Substitutions in a nanobody designed against a Pseudomonas DUF4242 domain-containing protein

Target sequence: MKRYVIERHIPRAGQMNQAELAVAARHSHQVLKGLGGDIQWLHSYVTDDKLFCIYLAESPELIRRHAQISGFPADRITEVCNVLDAGHAAC

Starting nanobody (numbered sequentially, not by an antibody scheme): QVQLVESGGGVVQTGDSLMLSCTVSGHTSSISFMGWFRQTPRKQREFVAAIVNPTGVTIYGNSVKGRFTVSRDNAKNMVYLRMNSLKPEDTAVYFCAVKFTNNFRLLNPSDYDYWGQGTQVTVSS

Predicted structure:
Amino acid sequence: MKRYVIERHIPRAGQMNQAELAVAARHSHQVLKGLGGDIQWLHSYVTDDKLFCIYLAESPELIRRHAQISGFPADRITEVCNVLDAGHAAC
Amino acid sequence: QVQLVESGGGVVQTGDSLMLSCTVSGHTSSISFMGWFRQTPRKQREFVAAIVNPTGVTIYGNSVKGRFTVSRDNAKNMVYLRMNSLKPEDTAVYFCAVKFTNNFRLLNPSDYDYWGQGTQVTVSS
């Protein structure tokens, strides 16, 4: 599977509380169950009006299908080539 | 354009059960969330429960969790609230509401697009 960043414009997303985040997560998880093992949600960054969702998927078409079923926008889907972190500085 | 009509309110005793219904009419395709709020005199509308389309995932207010169940029948354009183990504190006007915008700000009444007129529930000691 390849890693993707999905950008989702969701106005005032940063105002969601923990209960609202939990129901959003359960909704997404139910859609993912229906799509099978070729797509996996890792985590999301929730900002003021945009989500950056990190997925593993066999193709971007599966990510678009998840978005269609869940109703979450998938405004931009970008394949991740590498993850650069502080550990690279120690090499 | 959507119209909502609540029904099933009434006077019951502590410990009783009651089921509220909401008929949703008009342009009902693309409704993302269907929910219930309640209001007592001198207070703002309190979130009770909501159900997410199409998955049917639910969320409940803390004061009703474990006692109330929200459900829907999309073929009939109905949303229901089954209320068990009713307490005097549950006395309120109950409103159904729908939301088209698919974001998960569900607890604030100002984020909902269409509202019913409300039905009174009164729980006697």

All structures and binding changes described here were predicted by computation, not measured.

(1) The first candidate introduced V57P and N103R into the starting binder, the initial reference. Val57 (CDR2) had packed against target Val23 and Arg26, and Asn103 (CDR3) against target Ile10. Together, the substitutions severely impaired predicted binding. No reliable pose emerged, so neither could be singled out.

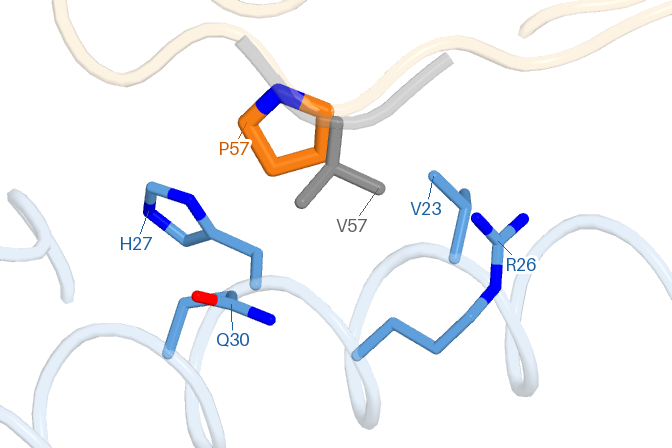
V57P overlaid on the earlier pose near target Val23, Arg26, His27 and Gln30, with the old side chain gray, the new one orange and target residues blue. Dashes in these pictures mark polar contacts in a single prediction; the text counts only contacts that most of the models share.

(2) L106R replaced a CDR3 leucine whose backbone hydrogen-bonded to target Glu20. In the model, it seemed highly unfavorable to binding. The complex could not be placed with confidence. Despite the nearby acid, a long cationic side chain may have been a poor fit beside hydrophobic target Val23.

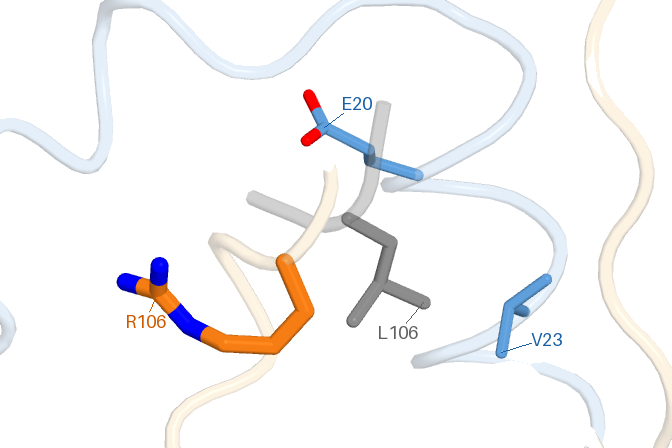
L106R with target Glu20 and Val23.

(3) V52N and D111L altered a CDR2 valine lying against target His27 and a CDR3 aspartate salt-bridged to target Arg12. With both, the binder was expected to bind far less tightly. No dependable pose was obtained; lost nonpolar packing, lost charge pairing or both may have been responsible.

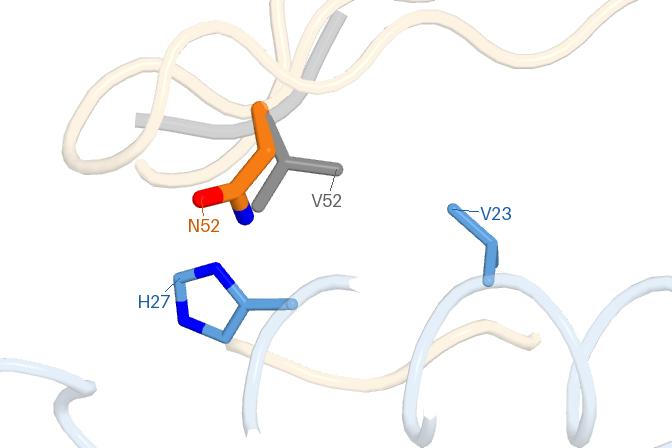
V52N overlaid on the earlier pose near target Val23 and His27.

(4) T55I was combined with R105F. Thr55 (CDR2) had hydrogen-bonded to target His27 and touched it and Gln30, while Arg105 (CDR3) had rested against target Arg12 despite their like charges. Upon these substitutions, the complex was predicted to form much less readily, and its geometry was uncertain. Isoleucine lacks threonine's hydroxyl, which may have mattered, but the two effects were not separated.

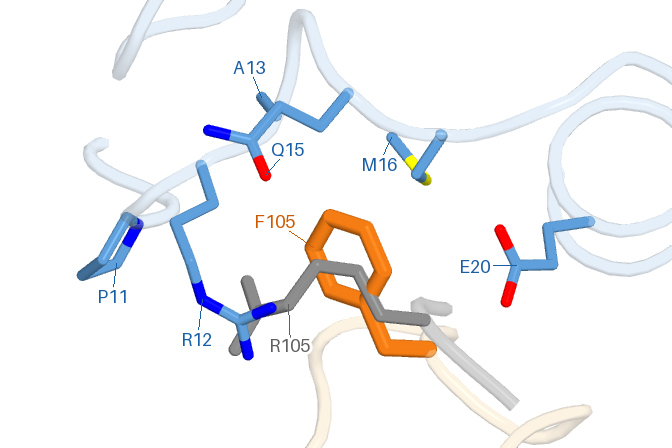
R105F with target Pro11, Arg12, Gln15, Met16 and Glu20.

(5) F100Y and N102P both lay in CDR3. Phe100 had made no stable target contact, whereas Asn102 had hydrogen-bonded to the backbone of target Ser70 and Gly71 and packed on Gly71. Following these substitutions, the binder was predicted to bind more tightly, and it became the reference. Tyr100 likewise made no lasting contact, and Pro102 kept only the Gly71 packing. Proline may have stiffened the loop, although neither substitution was tested alone.

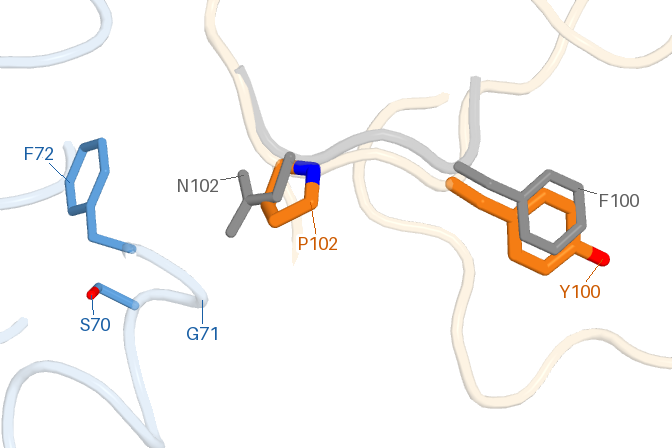
N102P and F100Y with target Ser70, Gly71 and Phe72.

(6) L106Y replaced the leucine whose backbone bonded to target Glu20. When introduced into the reference, it impaired predicted binding. Tyr106 packed on target Glu20 and Val23 without that bond, and CDR3 gained contacts with target Pro11 and Gln15. However, binder Thr55, Val57 and Ile59 lost their respective contacts with target Gln30, Arg26 and Ala19, suggesting that the ring displaced CDR2 in this background.

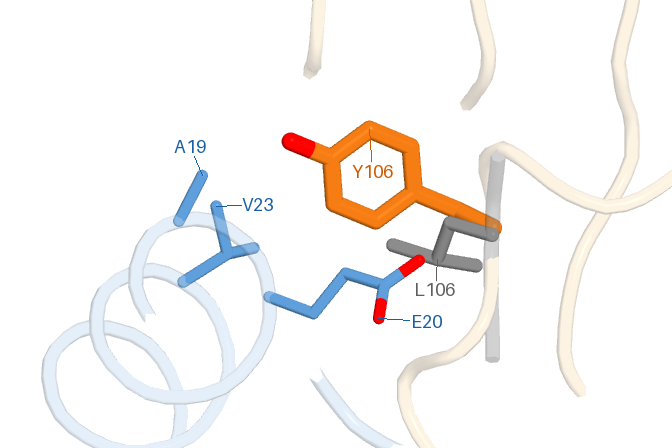
L106Y with target Ala19, Glu20 and Val23.

(7) S110E changed a CDR3 serine with no consistent target contact. It appeared inconsequential for predicted binding and was not retained. Glu110 also found no steady partner, which probably explained why the added charge mattered little.

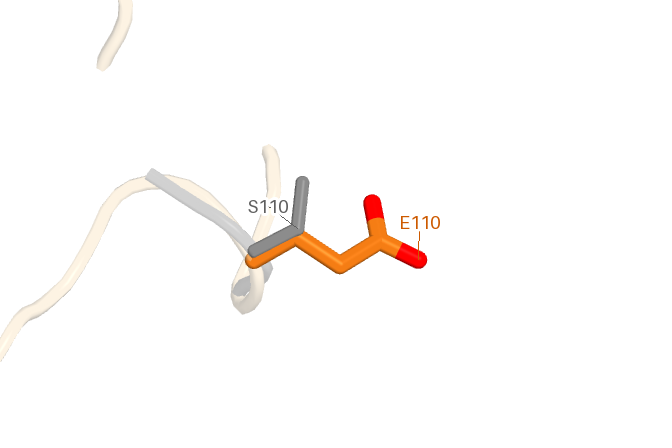
S110E, with no target residue close enough to be drawn.

(8) I59K and L106T replaced a CDR2 isoleucine packed against target Ala19, Glu20 and Val23, and the leucine backbone-bonded to Glu20. With this pair, the binder was expected to bind much less tightly. No credible pose resulted. Two polar side chains may have suited the nonpolar surface around Val23 poorly.

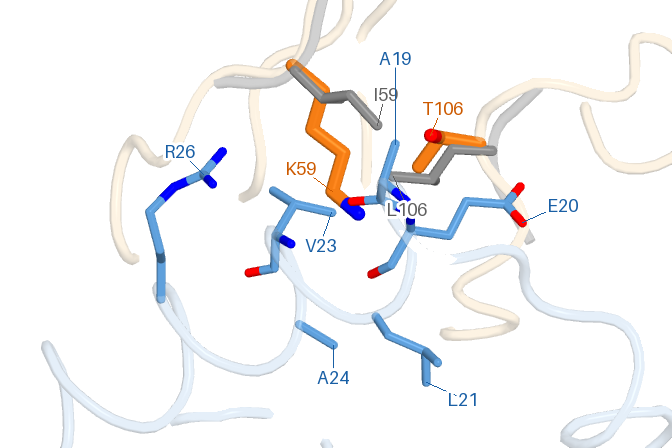
I59K and L106T overlaid on the earlier pose near target Ala19, Glu20, Val23 and Arg26.

(9) P54T replaced a CDR2 proline that only grazed target His27 and Ile69. Upon this substitution, the modelled complex formed less readily. Thr54 touched the same residues just as lightly, so the contacts did not explain the decline; proline may have helped hold the loop's shape.

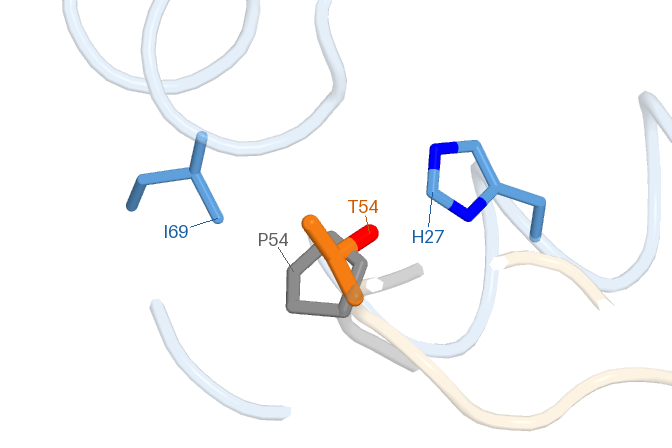
P54T with target His27 and Ile69.

(10) D111E lengthened an aspartate that, in the current reference, no longer made steady target contact. Following this substitution, the binder was predicted to bind more tightly, and the candidate became the reference. Glu111 packed against target Arg12 and formed a salt bridge with it, probably because the extra methylene extended its reach. Binder Thr101 and Asn103 also engaged target Pro11, and Arg105 exchanged a hydrogen bond with the Pro11 backbone for one with target Gln15. Binder Ile59 and Pro102 lost contact with target Glu20 and Gly71, respectively.

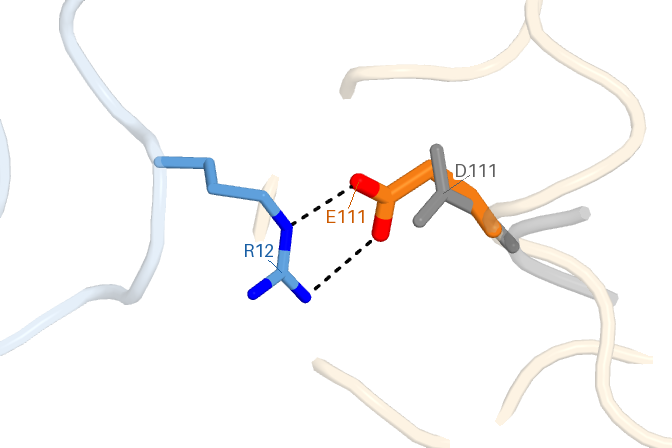
D111E with target Arg12.

(11) R105T removed an arginine that touched target Arg12, Gln15 and Met16 and hydrogen-bonded to Gln15. When introduced into the reference, it had essentially no effect on predicted binding and was not kept. Thr105 touched only Arg12. Relief of charge repulsion, with added binder packing on target Glu20, Val23 and Gly71, may have offset the lost contacts.

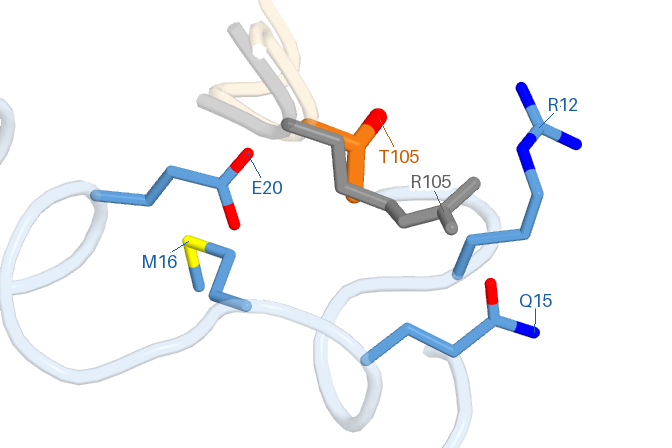
R105T with target Arg12, Gln15, Met16 and Glu20.

(12) T55A and T58I both lay in CDR2. Thr55 had hydrogen-bonded to target His27 and packed on it and Gln30, and the Thr58 backbone had bonded to target Arg26. The pair seemed strongly unfavorable to modelled binding. Ala55 contacted target Ile69 instead, Ile58 had no stable partner, and binder Val57 and Ile59 lost contact with target Arg26 and Ala19. Without both hydrogen bonds, CDR2 may have slipped along the target helix.

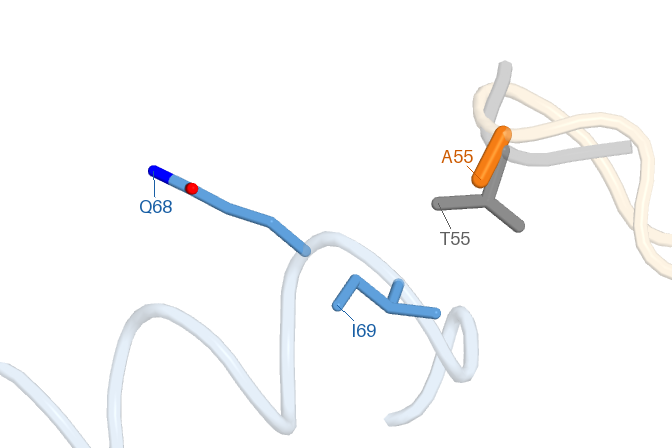
T55A near target Gln68 and Ile69, with the old binder overlaid on the new pose.

(13) I59V and R105S shortened an isoleucine touching target Ala19 and Val23 and the arginine spanning target Arg12, Gln15 and Met16. With both, the binder was expected to bind far less tightly. Val59 kept only Val23, Ser105 merely brushed the target, and binder Thr101 and Asn103 disengaged from target Pro11. Because threonine had been tolerated at 105, losing arginine was probably not the whole explanation.

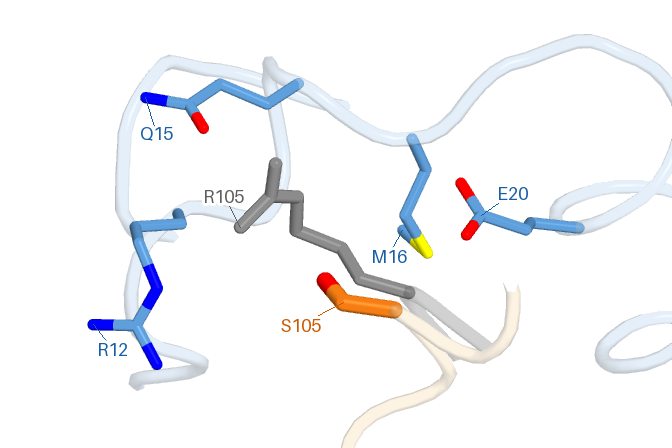
R105S with target Arg12, Gln15, Met16 and Glu20.

(14) I59P and L106Y replaced the isoleucine on target Ala19 and Val23 and the leucine backbone-bonded to target Glu20. Upon these substitutions, the complex was predicted to form more readily, and this candidate became the reference. Pro59 packed on Val23 and Tyr106 on Glu20 and Val23, although the backbone bonds from binder positions 58 and 106 disappeared. Compact proline may have accommodated the ring that was unfavorable in candidate 6, but Glu111 had also been added since then.

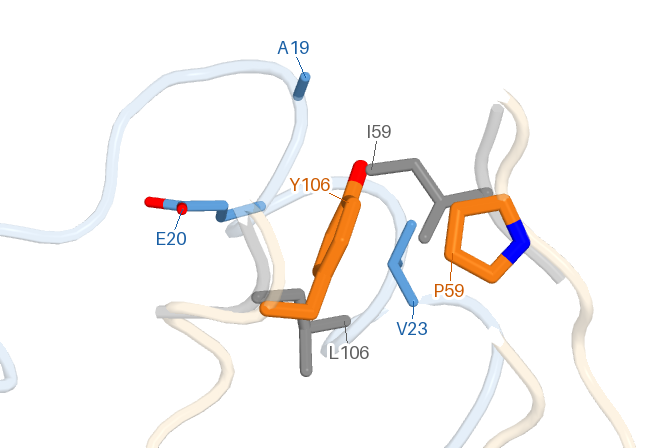
L106Y and I59P with target Ala19, Glu20 and Val23.

(15) P59Y and Y106N changed the proline on target Val23 and the tyrosine on target Glu20 and Val23. Following these substitutions, the binder was predicted to bind much less tightly. Tyr59 still touched Val23, while Asn106 regained the backbone bond to Glu20 but lost the packing. An aromatic ring at 59 apparently could not stand in for one at 106.

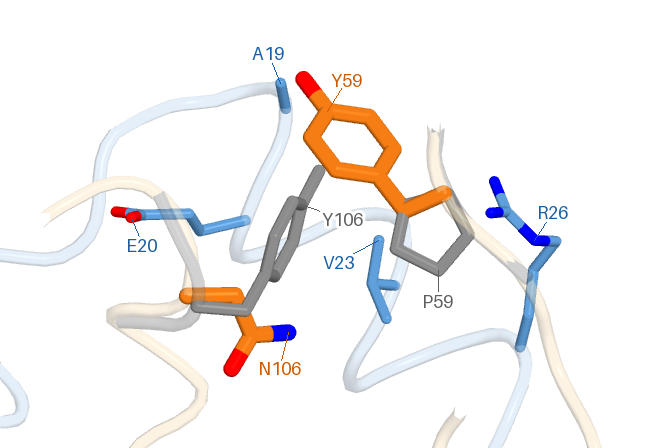
Y106N and P59Y with target Ala19, Glu20, Val23 and Arg26.

(16) P54V and N108Y replaced a proline now packed on target Ile69 and a CDR3 asparagine in slight contact with target Glu20. When introduced together, they impaired predicted binding. Val54 touched target His27 and Ile69, Tyr108 packed on Glu20, and the Arg105 hydrogen bond moved to the backbone of target Gln15. The added contacts did not explain the decline, which, as in candidate 9, may have reflected the loss of proline.

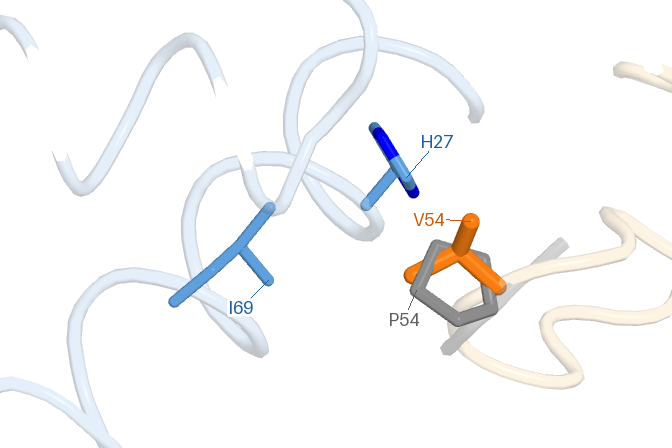
P54V with target His27 and Ile69.

Candidate 14 was the best design overall, carrying I59P, F100Y, N102P, L106Y and D111E. It had a confidently modelled interface and far better predicted binding than the starting binder.

Final sequence: QVQLVESGGGVVQTGDSLMLSCTVSGHTSSISFMGWFRQTPRKQREFVAAIVNPTGVTPYGNSVKGRFTVSRDNAKNMVYLRMNSLKPEDTAVYFCAVKYTPNFRYLNPSEYDYWGQGTQVTVSS

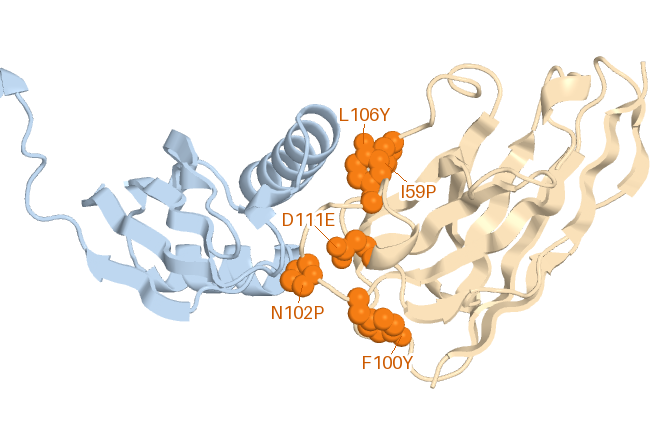
The final complex, with the target pale blue, the binder pale orange and side chains that differ from the start shown as orange spheres.

Overall, the predictions favored nonpolar coverage of the target helix from Glu20 to His27. Binder Phe104, which was never varied, packed on target Val23, Ala24, His27 and Phe72, while the Leu107 backbone bonded to target Glu20. Aromatic Tyr106 was favored alongside compact Pro59, both touching target Val23. Around target Arg26 and His27, the preferred designs kept small hydrophobic side chains at binder positions 52 and 57, a hydroxyl at 55 and proline at 54. In CDR3, they carried Tyr100 with Pro102, Asn103 bonded to the backbone of target Pro11, and an acid at 111 long enough to reach target Arg12; position 105 accepted arginine or threonine. The predictions argued against replacing Pro54, placing arginine at 106, or introducing Tyr106 alone beside Ile59 and Asp111. Pairs that put polar side chains at 106 or removed the Thr55 hydroxyl also fared poorly, although their individual effects remained unresolved.